Scientist: A phenylalanine lies on the strands of this site, among tyrosines and charged side chains. The target is an HTH LytTR-type domain-containing protein from Lachnospiraceae, possibly just one domain of it.

The target sequence is: MKISMEQVEPGKEEVLIRYWEFTPELRRILDFLQKGSPVIMGKNENGQCRLLPEQIYYFERVDDRVFAYTKGQEYQVTLTLREAEERLKGHGFFRCNKSFVVNIDRIVSVRSQMGNRIDALLDNQEHVIISRRYVKEFRERLKGGKERG

The starting design, an 85-residue helical minibinder, is: EREELREALRRLRGDPEFREVAYQLRNSDDPKFAARMLFRRFLRYLRANGIARGFTAEYQRELYREFKDEFERLAEELREEFRRQ

The two are predicted to dock like this:
């Protein structure tokens, strides 16, 4: 792979990628160039919006649709919960039950619940339940998130 | 409990900010999308007024099932109102 560099004026910086096939490796390069923060496209009452992973508290599946929730806004997204889980795993997102993928970085406290569940309080005062099936993995991710943070 | 929520919804129907959201949704061909957006504004209204403190996601989903049809109707009612203007 050939790499060329040219110094330019401030604000004129660019990256040009020439490619034959759009491979998973190329996708990882693009994600790195965007500072590892993939852009999620969402729709609200005002139209299409760009969302950054750090703005999102959780994804919820409602019927056959997926919504992303930020501090003050709600957006329908085209991702499935599986896609959100897979694409955003490196950004603190964790599948916490069959209807939710939560941003662990937005959790301020946790409390045990009956049935071996965990009540996770988010910094927007919302509560998300970690169901029994996911509790072990959640605790492992919480330890890892602590070390990363 | 439910009476307090229904009273809050009655007040919200006349709220200028809520009506502005409904106005922005007036051209949507998707009543389920519109209903969901309005329901989330109802939850935000409840939190701002101290009513929804401590609601779990599970309870919020139950409220949605209970109010879903009402929000679909409300979205259509406001859409029709705005079209006459």
């Amino acid at each position: 792979m050939k790499i060329s560099m040219e110094q330019v004026e401030p604000g004129k910086e660019e990256v040009l990628i020439r490619y034959w096939e759009f491979t998973p490796e190329l996708r990882r390069i693009l994600d790195f160039l965007q500072k590892g923060s993939p852009v999620i496209m969402g729709k609200n009452e005002n139209g299409q919006c760009r969302l950054l992973p750090e703005q999102i508290y959780y994804f919820e599946r409602v019927d056959d649709r997926v919504f992303a929730y930020t501090k003050g806004q709600e957006y329908q997204v085209t991702l499935t919960l599986r896609e959100a889980e897979e694409r955003l795993k490196g950004h603190g997102f964790f599948r916490c039950n069959k209807s939710f993928v939560v941003n662990i970085d937005r959790i301020v406290s946790v409390r045990s619940q009956m049935g071996n569940r965990i009540d996770a309080l988010l910094d927007n005062q919302e509560h998300v339940i970690i169901s029994r099936r996911y509790v072990k993995e959640f605790r492992e991710r919480l330890k890892g998130g602590k070390e990363r943070g | 409990e439910r009476e307090e929520l229904r009273e809050a919804l009655r007040r919200l129907r006349g709220d200028p900010e809520f009506r502005e959201v409904a106005y922005q949704l007036r051209n949507s061909d998707d009543p389920k999308f519109a209903a969901r957006m309005l329901f989330r504004r109802f939850l935000r209204y409840l939190r701002a007024n101290g009513i929804a403190r401590g609601f779990t996601a599970e309870y919020q989903r139950e409220l949605y099932r209970e109010f879903k049809d009402e929000f679909e109707r409300l979205a259509e009612e406001l859409r029709e109102e705005f079209r006459r203007q």

Colleague: That is the target's Phe67, beneath the binder's third helix. Every structure and binding effect here is predicted by a model, not measured.

Scientist: What about R36F with L78F? The binder's Arg36 forms a salt bridge with the target's Glu60, hydrogen-bonds to Tyr69 and rests against Val62 and Phe67. Binder Leu78 has no stable contact.

Colleague: Predicted affinity is about level, so neither change is kept. Phe36 retains the nonpolar contacts and gives up the polar ones, perhaps an even trade. Phe78 stays off the interface.

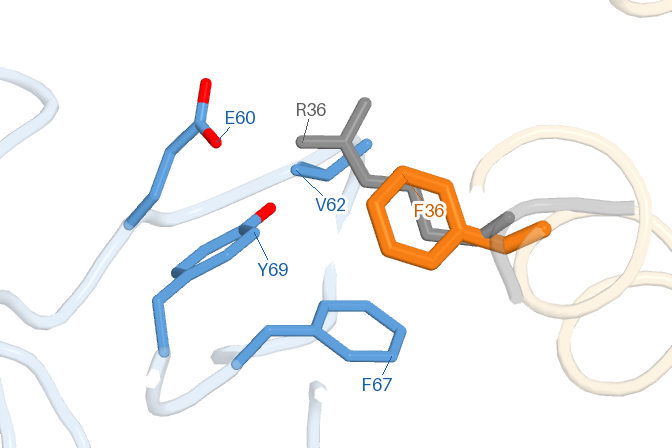
R36F near target Glu60, Val62, Phe67 and Tyr69, with the old side chain gray, the new one orange and target residues blue. These views use one predicted model apiece and draw its polar contacts as dashes; the discussion ignores those that don't recur across predictions.

Scientist: And R36F with R41Q? Binder Arg41 only grazes the target's Gln73 and Glu74.

Colleague: A predicted gain, and this becomes the parent sequence. Phe36 again covers the target's Val62 and Phe67, a natural setting for a ring, while Gln41 makes no lasting contact. The contacts don't explain why this pairing does better.

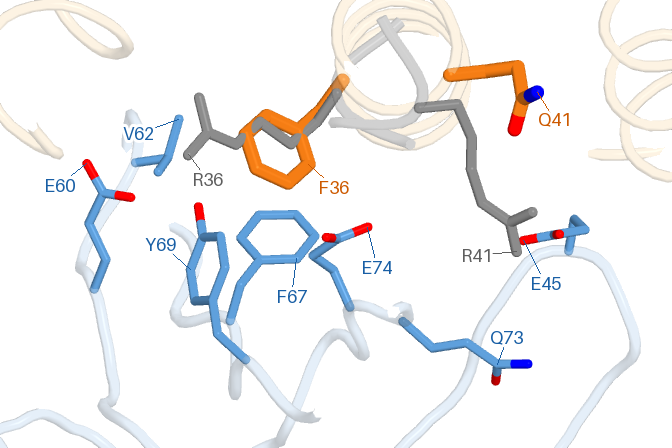
R36F and R41Q with target Val62, Phe67, Gln73 and Glu74.

Scientist: What of D30E with R40N? In the binder, Asp30 pairs with target Arg65, and Arg40 lies against target Tyr69 and forms a salt bridge with Glu74.

Colleague: Predicted affinity falls. Glu30 reaches both Lys43 and Arg65 on the target, but the short, neutral Asn40 loses Tyr69 and the salt bridge, which may outweigh that.

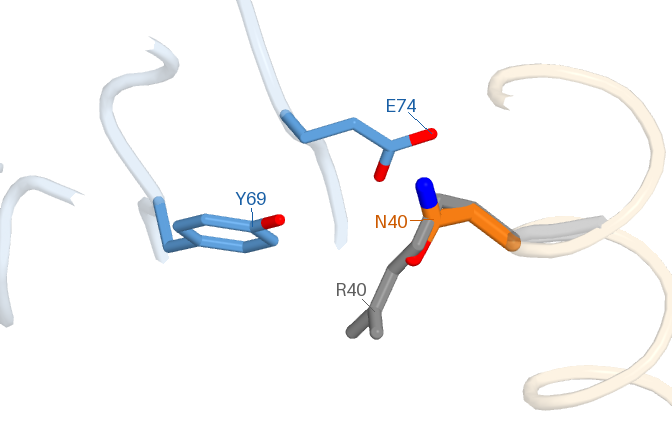
R40N beside target Tyr69 and Glu74.

Scientist: Suppose that same arginine takes R40W, along with K68Y? Binder Lys68 pairs with target Asp63.

Colleague: The calculation sees little difference, and the parent sequence stays. Trp40 spreads across the target's Phe67, Tyr69 and Glu74, while Tyr68 has no steady partner. Added packing and new charge pairs from binder Lys32 may offset the lost salt bridges.

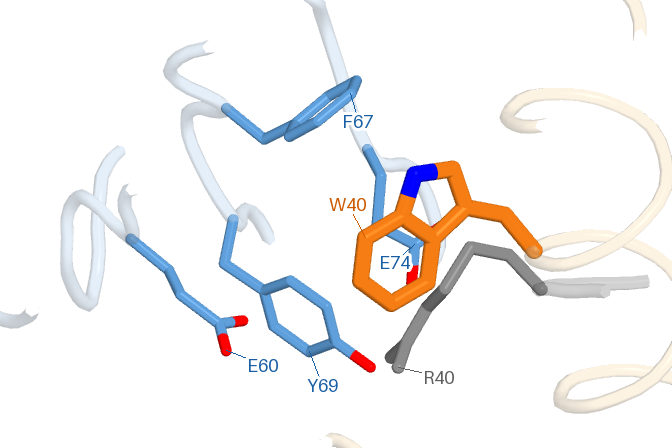
R40W among target Phe67, Tyr69 and Glu74.

Scientist: How about F33M with M37F? Binder Phe33 touches the target's Lys43, Asn44, Phe67 and Gln76, and binder Met37 touches that same Asn44.

Colleague: The design is inferior by the score. Phe37 reaches the target's Asn44, Phe67, Glu74 and Tyr75, but Met33 keeps only Lys43. A flexible chain probably covers that patch less well than a flat ring.

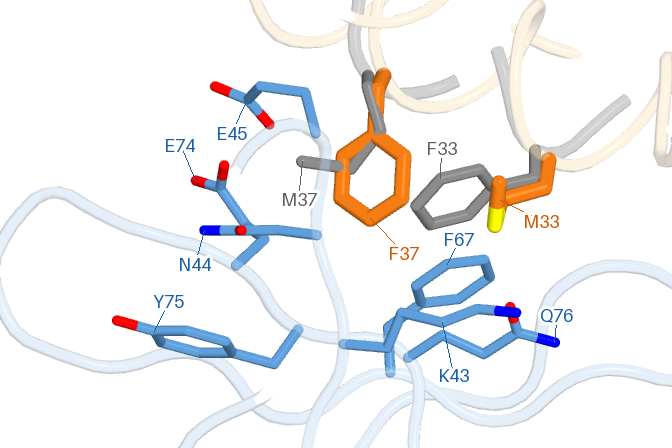
F33M and M37F with target Lys43, Asn44, Phe67, Glu74, Tyr75 and Gln76.

Scientist: On the fourth helix, E58F with R61E? Binder Glu58 brushes target Arg117 and Ile129, and binder Arg61 brushes target Glu60, Asn97, Ser99 and Phe100.

Colleague: A large predicted loss, with no reliable placement of the binder. Putting an acid near the target's Glu60 could cause repulsion, though the changes can't be separated.

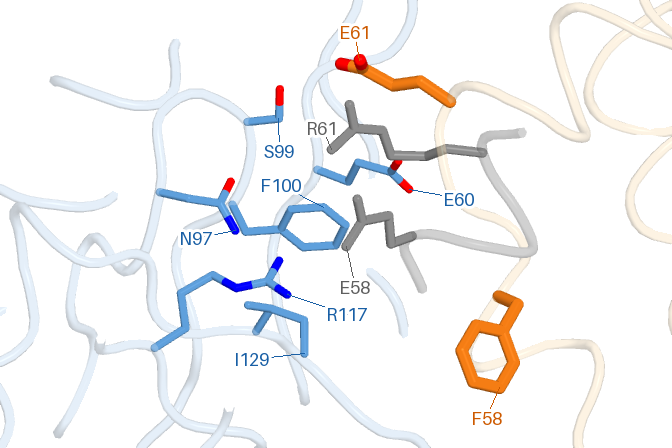
E58F and R61E near target Glu60, Phe100 and Arg117, with the variant laid onto the earlier design's pose.

Scientist: What about M37Q with R44Y? Binder Met37 rests on target Asn44. Binder Arg44 pairs with target Glu74 and hydrogen-bonds to the Gly72 backbone.

Colleague: Predicted affinity drops sharply, and the model cannot settle on a complex. Tyrosine cannot replace the charge pair, and glutamine makes position 37 more polar. Either could matter.

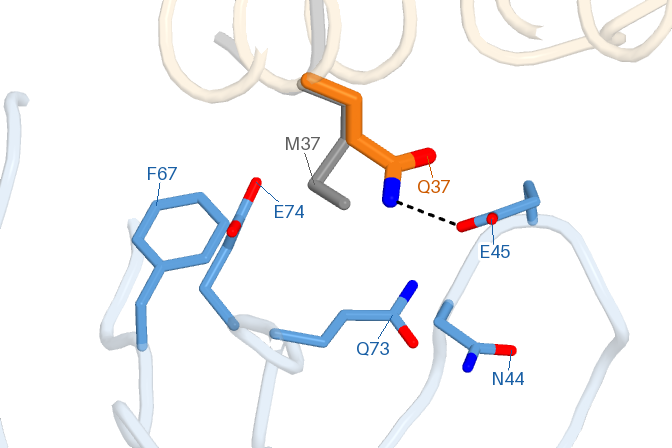
M37Q near target Asn44, Phe67 and Glu74.

Scientist: And F33I with M37L, where the binder's ring and methionine both meet target Asn44?

Colleague: Strongly disfavored by the calculation, with no dependable binding mode. Both replacements are hydrophobic, so shape seems to count: branched chains may fit this surface poorly.

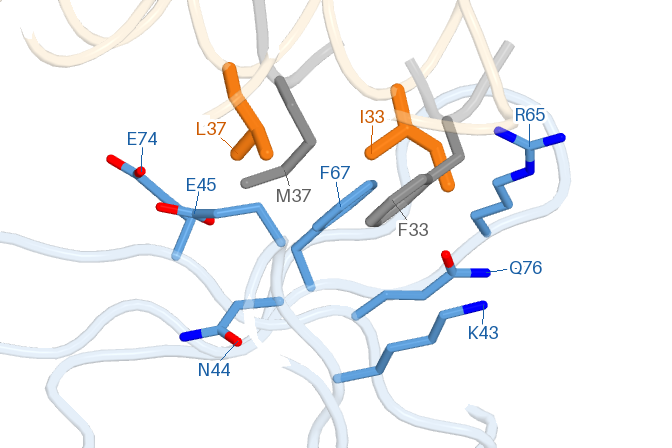
F33I and M37L with target Lys43, Asn44, Phe67 and Gln76.

Scientist: F36L with M37N? Binder Phe36 covers target Val62 and Phe67, and Met37 still meets target Asn44.

Colleague: This is far inferior by the score, and the binder's position is uncertain. Shrinking both side chains plausibly removes too much nonpolar surface around the target's Phe67.

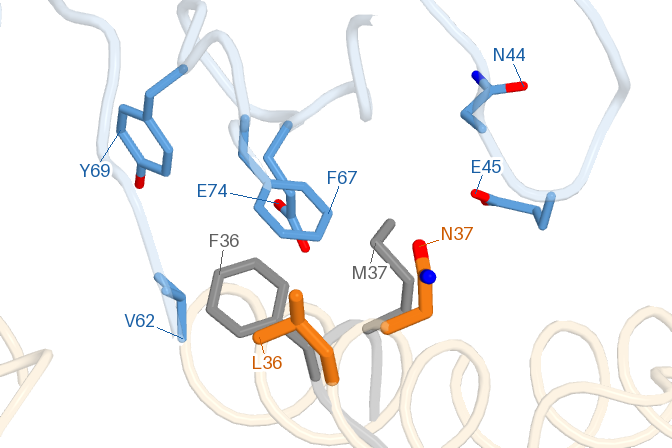
F36L and M37N near target Asn44, Val62 and Phe67.

Scientist: What about L25V with F33H? Binder Leu25, on the second helix, leans on target Glu45, and Phe33 occupies its patch by target Lys43 and Phe67.

Colleague: A large predicted loss, without a trustworthy complex. Histidine is a smaller, more polar ring, and valine has less reach, so both may weaken packing.

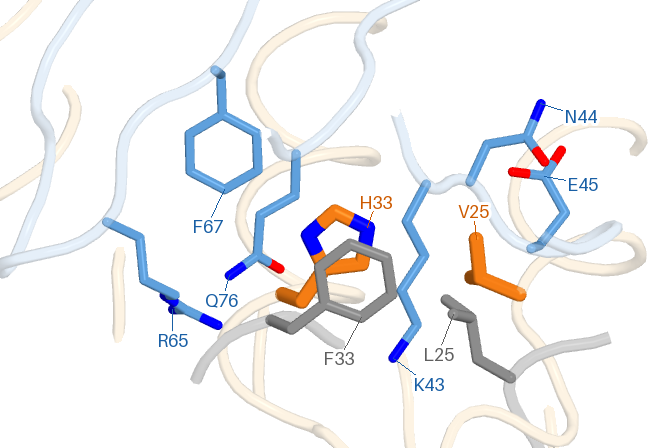
L25V and F33H with target Lys43, Glu45, Phe67 and Gln76.

Scientist: And D30E with F33S, altering the binder's partner for target Arg65 and that same ring?

Colleague: Predicted affinity falls steeply, and no clear placement emerges. Glu30 can pair with Arg65, as its earlier appearance shows, so suspicion falls on serine leaving the ring's patch bare.

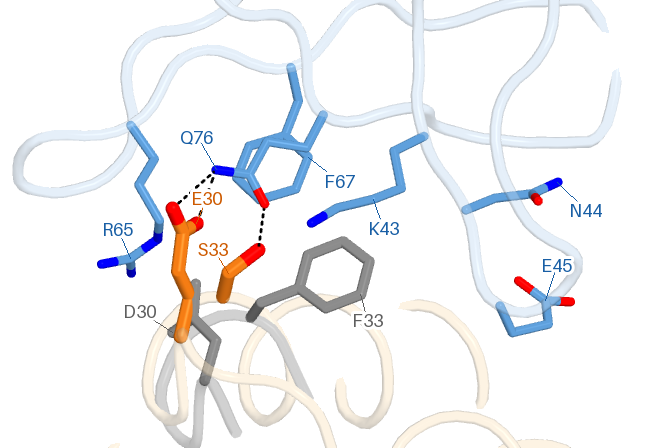
D30E and F33S near target Lys43, Arg65 and Phe67.

Scientist: How about F36M with Y64V? Binder Phe36 touches target Val62 and Phe67. Binder Tyr64 also touches Val62 and hydrogen-bonds to target Asp63.

Colleague: The calculation heavily disfavors it. Met36 keeps both partners, but Val64 loses touch with the target, and binder Lys68 no longer pairs with Asp63. That edge of the interface seems to loosen.

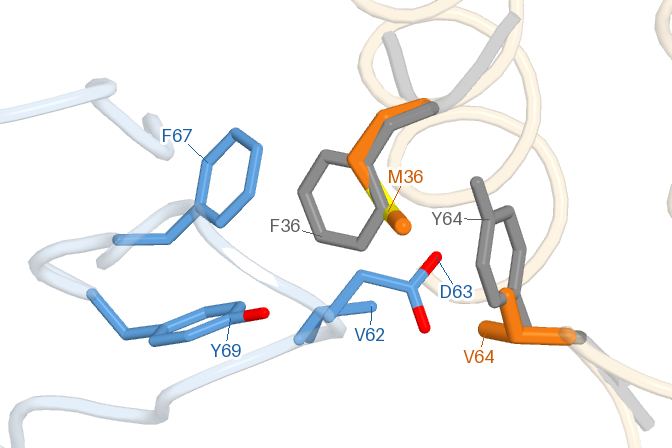
F36M and Y64V with target Val62, Asp63 and Phe67.

Scientist: What of M37F with A57L? Met37 meets target Asn44, while binder Ala57 touches target Phe100 and shares a backbone hydrogen bond with His127.

Colleague: Predicted affinity rises, and both changes enter the parent sequence. Phe37 spans the target's Asn44, Phe67, Glu74 and Tyr75. Leu57 gives up the backbone bond but lies against target Tyr58 and Phe100. Broader packing on these aromatics probably helps, though neither change earns the credit alone.

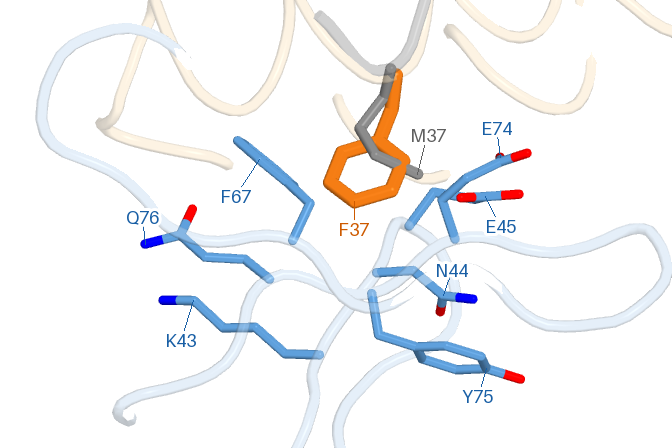
M37F among target Asn44, Phe67, Glu74 and Tyr75.

Scientist: F33T with R44N? Binder Phe33 now touches target Lys43, Asn44 and Gln76, and binder Arg44 still holds target Gly72 and Glu74.

Colleague: A large predicted loss. Thr33 hydrogen-bonds to target Arg65 and touches Phe67, but leaves the ring's partners. The binder's new Asn44 holds nothing steadily, probably being too short and lacking charge.

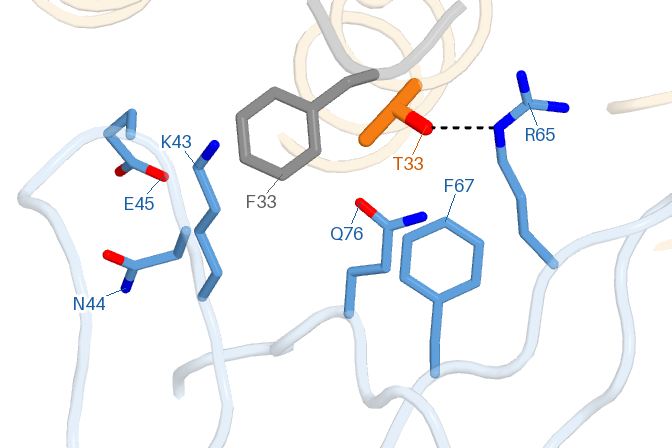
F33T near target Lys43, Asn44, Arg65, Phe67 and Gln76.

Scientist: And Q24M with R44F? Binder Gln24 lies against target Glu45, and the arginine again starts paired with target Glu74.

Colleague: Far inferior by the score, with no convincing arrangement. Both changes put nonpolar groups beside target acids, a likely mismatch.

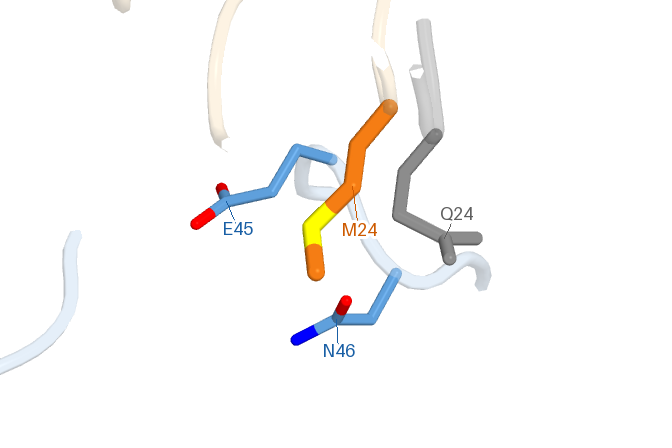
Q24M beside target Glu45 and Asn46.

Scientist: What about R44M with L57V, changing that same partner of Glu74 and the binder leucine against target Tyr58 and Phe100?

Colleague: Predicted affinity plunges, and the docking is unresolved. Methionine offers length without charge, and valine may fit the aromatic pair poorly. The lost salt bridge is a recurring suspect.

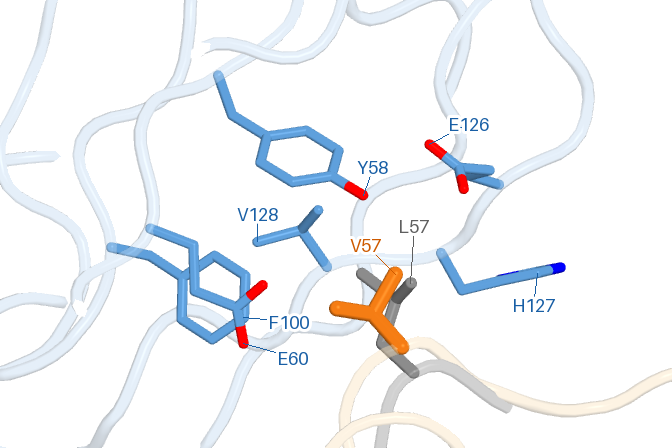
L57V near target Tyr58 and Phe100.

Scientist: V21K with L25K? The binder's Val21 and Leu25 both rest against target Glu45.

Colleague: The calculation strongly disfavors the design. Lys25 does form a salt bridge with Glu45, but Lys21 loses contact, the binder shifts, and its Phe33 leaves target Lys43 and Asn44. A new charge pair apparently cannot repay the disturbed packing.

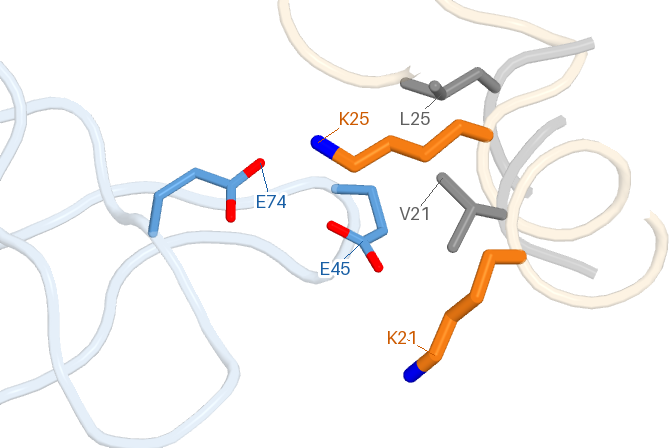
V21K and L25K near target Glu45 and Glu74, with the old binder laid onto the new pose.

Scientist: How about R40Y with L57F? Binder Arg40 meets target Tyr69 and Glu74, and Leu57 meets target Tyr58 and Phe100.

Colleague: A large predicted loss, and the model places the binder unreliably. Since the earlier design with Trp40 holds level, crowding by Phe57 is plausible, but tyrosine may contribute too.

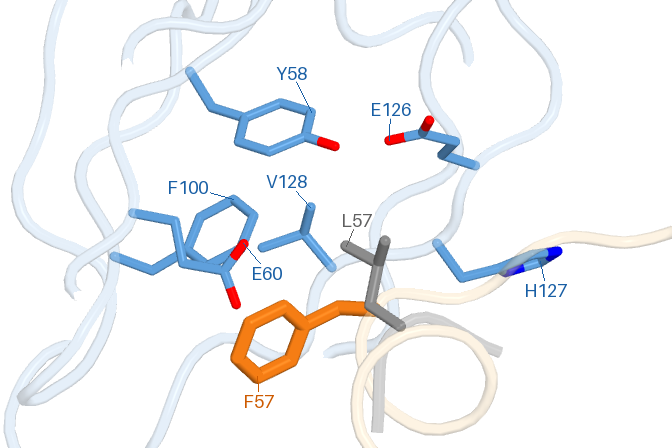
L57F with target Tyr58, Phe100 and Val128.

Scientist: And Q24N with S28T? Binder Gln24 touches target Glu45, while Ser28, in a binder loop, has no regular partner.

Colleague: This is superior by the score and becomes the parent sequence. Asn24 keeps Glu45 and adds a hydrogen bond to target Asn46, and binder Tyr64 bonds to target Asp63. Thr28 stays clear of the target. The shorter amide may suit this polar loop, though its effect isn't isolated.

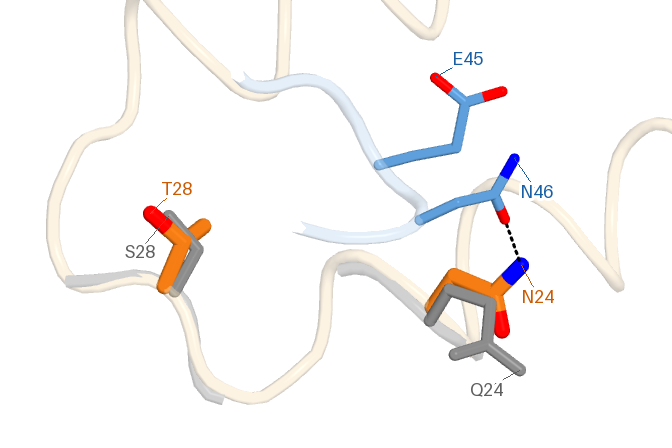
Q24N and S28T near target Glu45 and Asn46.

Scientist: Which design is best overall?

Colleague: That one, carrying Q24N, S28T, R36F, M37F, R41Q and A57L. Its modelled interface is confident, and it shows a large predicted gain over the start.

Its sequence is: EREELREALRRLRGDPEFREVAYNLRNTDDPKFAAFFLFRQFLRYLRANGIARGFTLEYQRELYREFKDEFERLAEELREEFRRQ

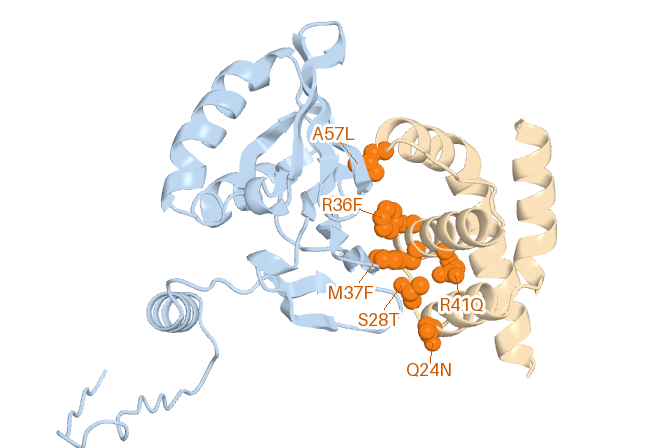
The final complex, with the target pale blue, the binder pale orange and side chains that differ from the start as orange spheres.

Scientist: So what does this target want from a binder?

Colleague: The predictions favor phenylalanines at binder positions 33, 36 and 37, covering the target's Phe67 and the surface around Asn44, with leucine at 57 against target Tyr58 and Phe100. They favor nonpolar residues at 21 and 25 and a short amide at 24 along the target's Glu45 loop, and tyrosine at 64 by target Val62 and Asp63.

Around that core, the favored design matches charges: binder Asp30 with target Arg65, Arg40 and Arg44 with Glu74, Arg61 with Glu60, and Lys68 with Asp63. Positions 40 and 68 look more negotiable.

Because the changes come in pairs, individual blame is uncertain. Still, the predictions argue against replacing Phe33 or Arg44, shrinking Tyr64, reversing the charge at 61, putting valine or phenylalanine at 57, or placing lysines at 21 and 25.